# Designing a nanobody against Ribonuclease Z

The target is Ribonuclease Z from Ignavibacteriota, possibly a single domain of it.

Target sequence: MNIKFIGTGSGLTSVERFHSSFLITSSDYKVLVDCGDGISKALLYQNIDFNSINAVIISHLHADHFAGLPSLLTQMKLTGRKEKLKIYVHESNSGFIKDFIQHSYLLAERFPFEFEIIPFSEEKEIFLSDKFFFLSKRNSHLNKYKENKSSVGLSFTSLSFLFKDSQNSVIYTGDVGNDNDLFLFDEKVDWFITEITHISFNGLIKLIDKRYAEKIILTHLDKESDKVILELRKHSDIETEKTEIIIASDGFELNHYNSNCL

Starting nanobody, numbered sequentially along the chain: QVKLQESGGGLVQPGESLTLSCAVSVRLSSILILGWYRQAPGKQREMVASIGRSDGTLYLDSVKGRFTVSRDNTKNTVKLQMNSLKPEDTAIYYCNAVPPNRRLSGDYWGQGTQVTVSS

The predicted pose of the binder on its target:
Amino acid sequence: MNIKFIGTGSGLTSVERFHSSFLITSSDYKVLVDCGDGISKALLYQNIDFNSINAVIISHLHADHFAGLPSLLTQMKLTGRKEKLKIYVHESNSGFIKDFIQHSYLLAERFPFEFEIIPFSEEKEIFLSDKFFFLSKRNSHLNKYKENKSSVGLSFTSLSFLFKDSQNSVIYTGDVGNDNDLFLFDEKVDWFITEITHISFNGLIKLIDKRYAEKIILTHLDKESDKVILELRKHSDIETEKTEIIIASDGFELNHYNSNCL
Amino acid sequence: QVKLQESGGGLVQPGESLTLSCAVSVRLSSILILGWYRQAPGKQREMVASIGRSDGTLYLDSVKGRFTVSRDNTKNTVKLQMNSLKPEDTAIYYCNAVPPNRRLSGDYWGQGTQVTVSS
């Protein structure tokens, strides 16, 4: 499994960091996790062929995680894509995503390739390709909107993910609501990818002390993250020989090595 | 490899000012956090001032309002303006750089520059 960080920024637009997104490659199968505004340009900066992406997964419906989808489909059309594209979205949001594409005038009969919106349920294994799957769980990221009168009819769906193939396992928290969302998957993995915007410093230390992964990767970053990183550096015992803390930037790559082959 | 070279240290009287400068061997845009640390004899090294890529700053409480950290991306330099210096500011001052995409403890340090404030 290879992971390339396409964007490492928060919801605040930045010249230095695109909105949070990464590309997972398992064998030759490529999955883009989140596709916020600016995603097409972010992919160009990383020299990623739009038409090499086999699937897209949407974690939740904040603009910095999904709003670039019609633009990305347009790029695939204009560059002559032939291969089918699969778009995985939680079943509570699939109707909206279909409407969003339709109202963007992206009509299936005008496309030189097929794209399919695949609704999925949380807490079920969803196979992307042979031996490559994800499991999702609901987190509390969007629950704060339930207090707003104008939120009636919204899904409040926000997801954390476990990705597995024959060689690696990865937890991605997505955007979270509080510290408890860091612990939805009680499992050791190779890589643990999390934001730090919506958690307390003590929650981050507790996560690190769990030793879930050999590499804990921090993403979804902005200027407020600098203070968290500085505070984290005061704790000299958070890293061990087997546990690394990594602050991601755009274009960062995680590669696996089979330890039995070393 | 990131190389850091401090300059501007010296001996001053209480109430005077100094400007420390740090030359950085790579573009500052490739560094996550730049900062100044100090170590007085027999004391632990402490963070004095830091600046992030997004211009977020952090200061040691005892230097707030007296010290200012800044960077010049075109000159690849980080500066510490030290005003109203006190004898307790006497220390070796170190420049520090924290890169992204690797182990967090894999930061880089300069050789240090001595600042002495007469008592």

Every structure and every mutation's effect described here comes from computational prediction rather than measurement.

## Design 1

Problem: Is Arg53Leu, in the binder's CDR2, an upgrade?

Solution: Yes, a predicted upgrade, and it becomes the current lead. Arg53 rests against target Glu16 but also lies near the like charge of target Arg17. Leucine keeps the Glu16 contact, and its backbone gains a hydrogen bond to target Asp226. Relief of charge repulsion may explain the benefit.

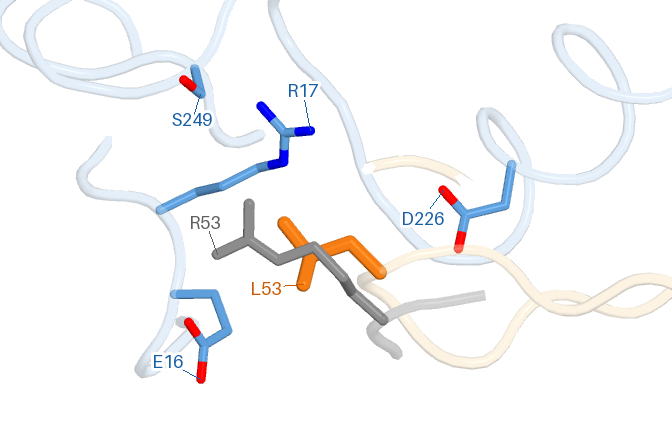
Arg53Leu, with the old side chain gray, the new one orange, and target Glu16, Arg17, Asp226 and Ser249 blue. Throughout, dashed lines are the polar contacts of just the one model drawn; the description keeps to bonds found in a majority of the models.

## Design 2

Problem: Would swapping the current lead for the CDR3 variant Gly106Tyr improve our hit?

Solution: Yes, an improvement is predicted, and the mutation is kept. Glycine has no steady target contact, and tyrosine only grazes target Arg233, while binder Arg103 stops packing against target Glu239. These contacts do not explain the gain.

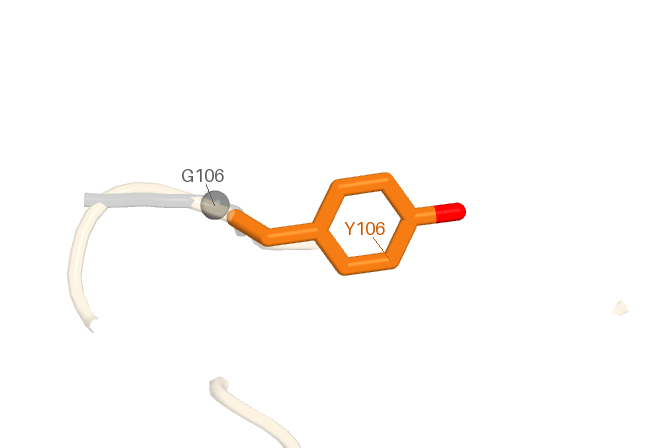
Gly106Tyr, with no target residue near enough to be drawn.

## Design 3

Problem: Would Asp55Asn in CDR2, with Pro100Ile and Leu104Val in CDR3, likely compromise the binder's hold?

Solution: Yes, the predicted hold is far weaker, so the current lead stays. Position 55 keeps its backbone bond to target Asp226, and position 100 still meets target Ser249. The shorter Val104, however, loses leucine's packing against target Leu232, Arg233, Ile245 and Ile247, and binder Asn101 loses its backbone bond to Ile247. Lost packing is a plausible cause, though any of the mutations could contribute.

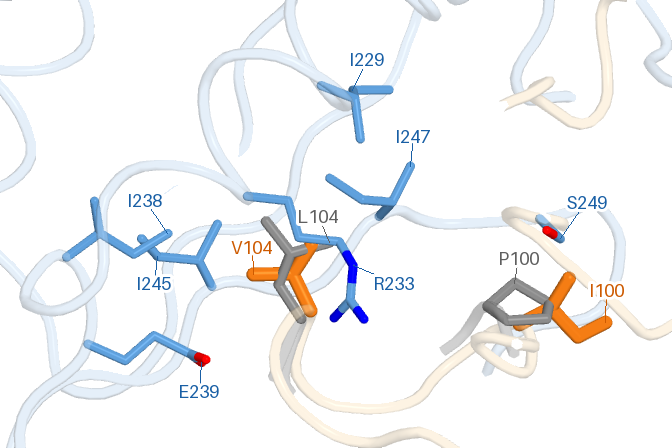
Leu104Val and Pro100Ile, with target residues including Arg233, Ile245, Ile247 and Ser249.

## Design 4

Problem: What's the likely effect of Thr57Glu in CDR2, with Leu104Trp and Asp107Tyr in CDR3?

Solution: A large predicted loss in binding, and none is kept. Tyr107 gives up aspartate's salt bridge to target Arg233. Trp104 still packs broadly but loses the backbone pairing with target Ile245, perhaps because its bulk shifts the loop. Position 57 stays peripheral. The blame cannot be assigned to one mutation.

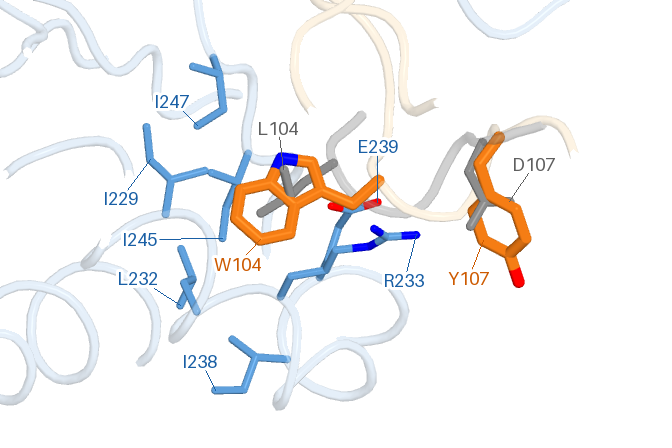
Leu104Trp and Asp107Tyr, with target residues including Leu232, Arg233, Glu239 and Ile245.

## Design 5

Problem: Is Asn101Leu, in CDR3, an upgrade?

Solution: No, a steep predicted downgrade, and it is dropped. Asn101 pairs backbone to backbone with target Ile247, hydrogen-bonds to target Ser249 and rests on target Phe252. Leucine loses all of this and only brushes nearby residues. Its side chain cannot form hydrogen bonds, which may leave the loop unanchored.

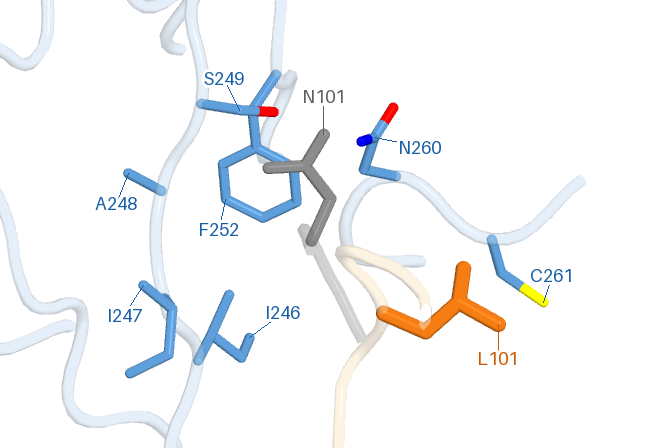
Asn101Leu, with target residues including Ile246, Ile247, Ser249 and Phe252.

## Design 6

Problem: Would swapping the current lead for the CDR3 variant with Arg102His, Arg103Gly and Ser105Ala improve our hit?

Solution: Yes, a computed improvement, and all three carry forward. His102, like the arginine, only skims the target. Gly103 gives up a salt bridge to target Glu239 and gains a backbone bond to target Glu244, while Ala105 loses serine's hydrogen bonds to Glu239. Elsewhere, binder Leu32 and Ile33 settle against target Ile229, and binder Tyr37 bonds to target Arg233. Glycine's flexibility may let the binder seat better, but its effect is not isolated.

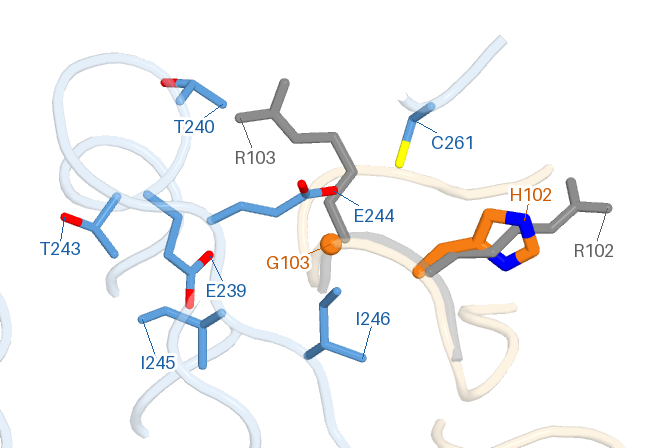
Arg103Gly and Arg102His, with target residues including Glu239, Thr240 and Glu244.

## Design 7

Problem: Would Gly103Asn, in CDR3, likely compromise the hold on the target?

Solution: Yes, the hold is expected to weaken, so glycine stays. Asparagine leans on target Glu244 but loses the backbone hydrogen bond to it, and binder Tyr37 loses its bond to target Arg233. The loop may favor a backbone shape that glycine adopts more easily.

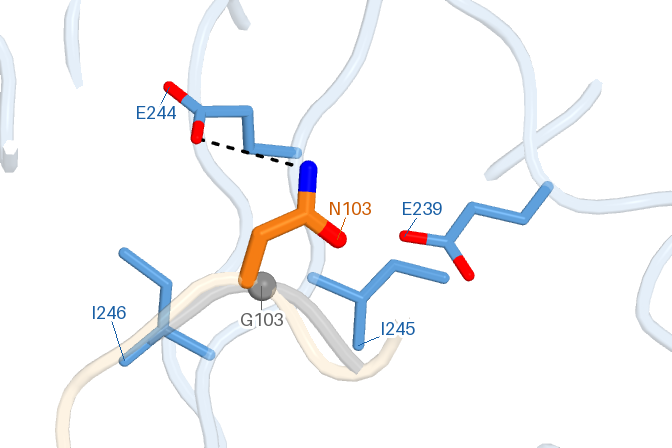
Gly103Asn, with target Glu239, Glu244, Ile245 and Ile246.

## Design 8

Problem: What's the likely effect of Asp55Asn alone, in CDR2?

Solution: A large loss in predicted binding, so the current lead stands. The backbone bond to target Asp226 survives, leaving no clear local explanation. Farther away, binder Leu32, Tyr37 and Leu58 lose contacts with target Ile229, Arg233 and Glu231 respectively, while binder Ser50 and Leu53 gain packing. This hints at a shifted fit in this sequence background.

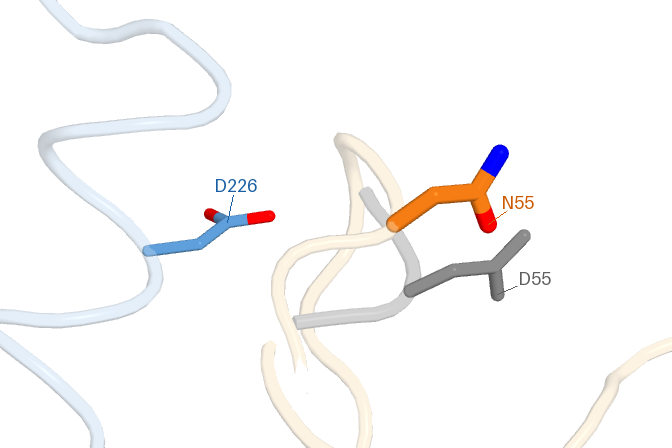
Asp55Asn, with target Asp226.

## Design 9

Problem: Is Val98Trp, in CDR3, an upgrade?

Solution: No, it is modelled as a severe downgrade, and valine stays. Val98 sits against target Arg233, and tryptophan extends to target Ile229 and Ile247 as well. Yet binder Leu32 loses Ile229, and binder Tyr37 loses its bond to Arg233. The large ring may displace neighbors that already cover this surface.

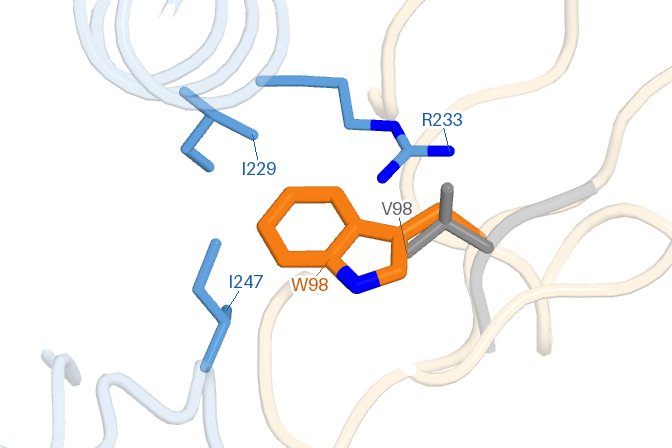
Val98Trp, with target Ile229, Arg233 and Ile247.

## Design 10

Problem: Would swapping the current lead for the CDR2 variant with Ser50Leu and Ser54Gly improve our hit?

Solution: Yes, a predicted improvement, and this becomes the current lead. Ser50 hardly reaches target Leu230, whereas leucine packs against both it and target Arg233. Gly54 gives up contact with target Lys223 but retains the backbone bond to target Asp226. Better nonpolar coverage of the target helix is a plausible reason, although neither mutation is tested alone.

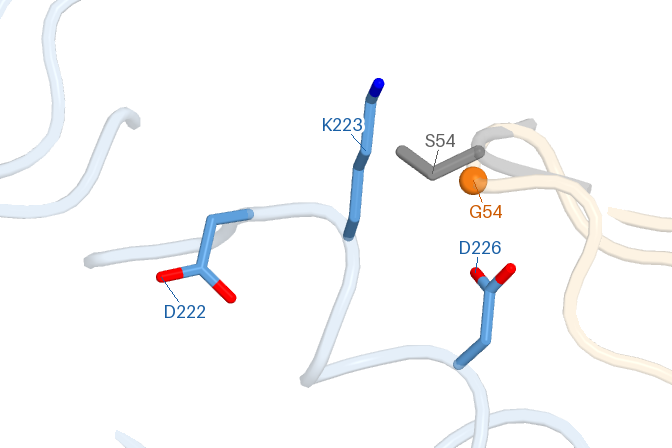
Ser54Gly, with target Asp222, Lys223 and Asp226.

## Design 11

Problem: Would Thr57Arg, in CDR2, likely compromise the binder's hold?

Solution: Unlikely; the predicted hold stays about the same, and the mutation is not adopted. Both side chains only brush target Leu230, and the added charge finds no steady partner, which fits a position at the interface's edge.

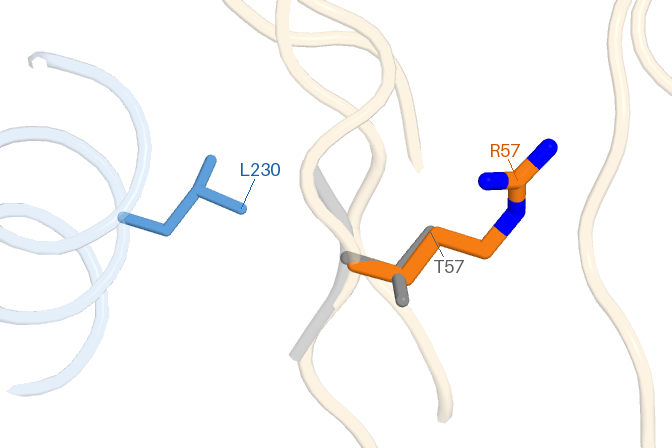
Thr57Arg, with target Leu230.

## Design 12

Problem: What's the likely effect of Asp55Asn and Leu58Met in CDR2, with Leu104Phe in CDR3?

Solution: No real change in predicted binding, so the current lead is retained. Phe104 adds packing against target Arg233, Ser236 and Ile247 but loses backbone bonds to target Glu239 and Ile245. Met58 keeps target Leu230 and Lys234 and adds Glu231, while Asn55 still bonds to target Asp226. Gains and losses may cancel. The earlier penalty for Asp55Asn could be offset by its companions or softened by binder Leu50 and Gly54.

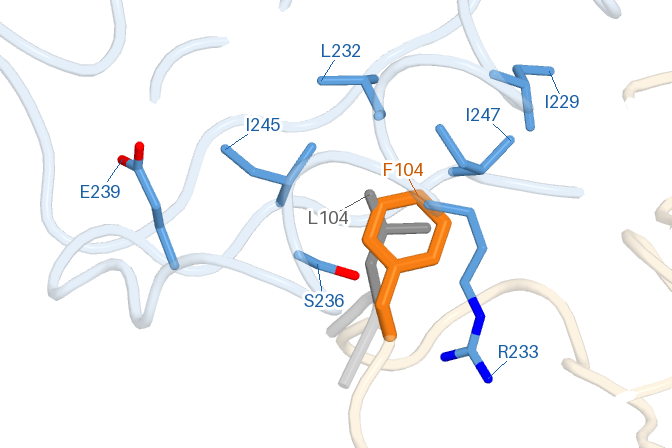
Leu104Phe, with target residues including Leu232, Arg233, Ser236, Ile245 and Ile247.

## Design 13

Problem: Is Asn101Ala, in CDR3, an upgrade?

Solution: No, a predicted downgrade, and asparagine stays. Alanine keeps the contact with target Phe252 but loses the hydrogen bonds to target Ile247 and Ser249, and binder Pro100 slips off Ser249. Since small and large nonpolar replacements both fare worse, asparagine's polar amide probably matters.

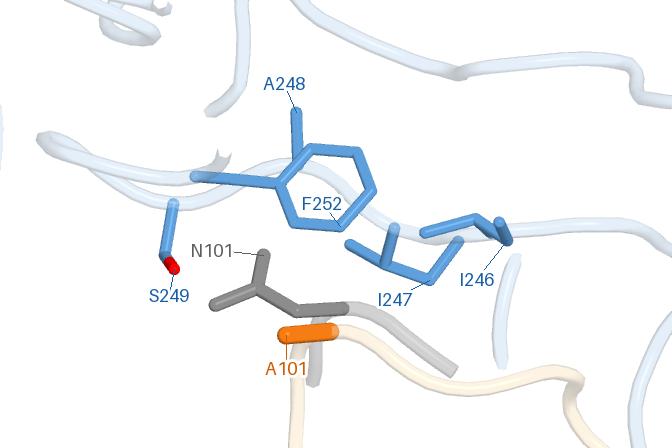
Asn101Ala, with target residues including Ile247, Ser249 and Phe252.

## Design 14

Problem: Would swapping the current lead for the CDR2 variant Gly52Asn improve our hit?

Solution: No, a major setback is predicted, and glycine is kept. Gly52 lies lightly against target Asp226 and Leu230. Asparagine packs against both and hydrogen-bonds to Asp226, but binder Asp55 and Gly56 lose their backbone bonds to that residue. The new side chain seems to compete with its own loop for the same partner.

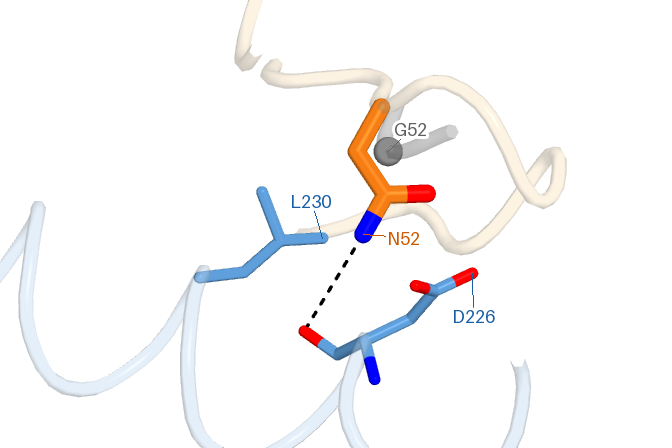
Gly52Asn, with target Asp226 and Leu230.

## The overall best design

Design 10 is the best, with far better predicted binding than the start. It carries Ser50Leu, Arg53Leu, Ser54Gly, Arg102His, Arg103Gly, Ser105Ala and Gly106Tyr.

Final sequence: QVKLQESGGGLVQPGESLTLSCAVSVRLSSILILGWYRQAPGKQREMVALIGLGDGTLYLDSVKGRFTVSRDNTKNTVKLQMNSLKPEDTAIYYCNAVPPNHGLAYDYWGQGTQVTVSS

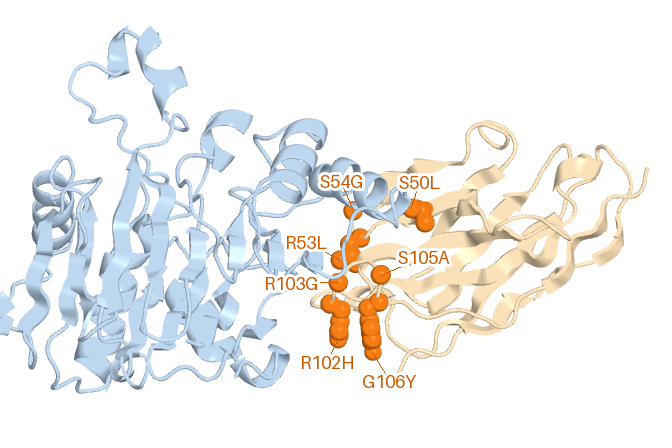
The whole final complex, with the target pale blue, the binder pale orange and side chains that differ from the start as orange spheres.

## What this target wants from a binder

The predictions favor nonpolar side chains of moderate size at binder positions 32, 33, 50, 58 and 98, covering the target helix around Ile229, Leu230 and Arg233. Arg233 also takes hydrogen bonds from binder Tyr37 and Asn96 and a salt bridge from binder Asp107.

In CDR2, they favor an uncharged leucine at 53 and a Gly54, Asp55, Gly56 backbone that bonds to target Asp226, with Gly52 leaving room. In CDR3, they favor Asn101 pairing with target Ile247 and Ser249, glycine at 103, and Leu104 against target Leu232 and Ile245. Phenylalanine at 104 appears tolerated in combination.

The predictions argue against nonpolar replacements at binder position 101, tryptophan at 98, asparagine at 52 or 103, and Asp55Asn alone. Valine or tryptophan at 104 and loss of Asp107 are also suspect, though seen only in combinations. Above all, they favor preserving the backbone hydrogen bonds of both loops over adding side-chain contacts at their expense.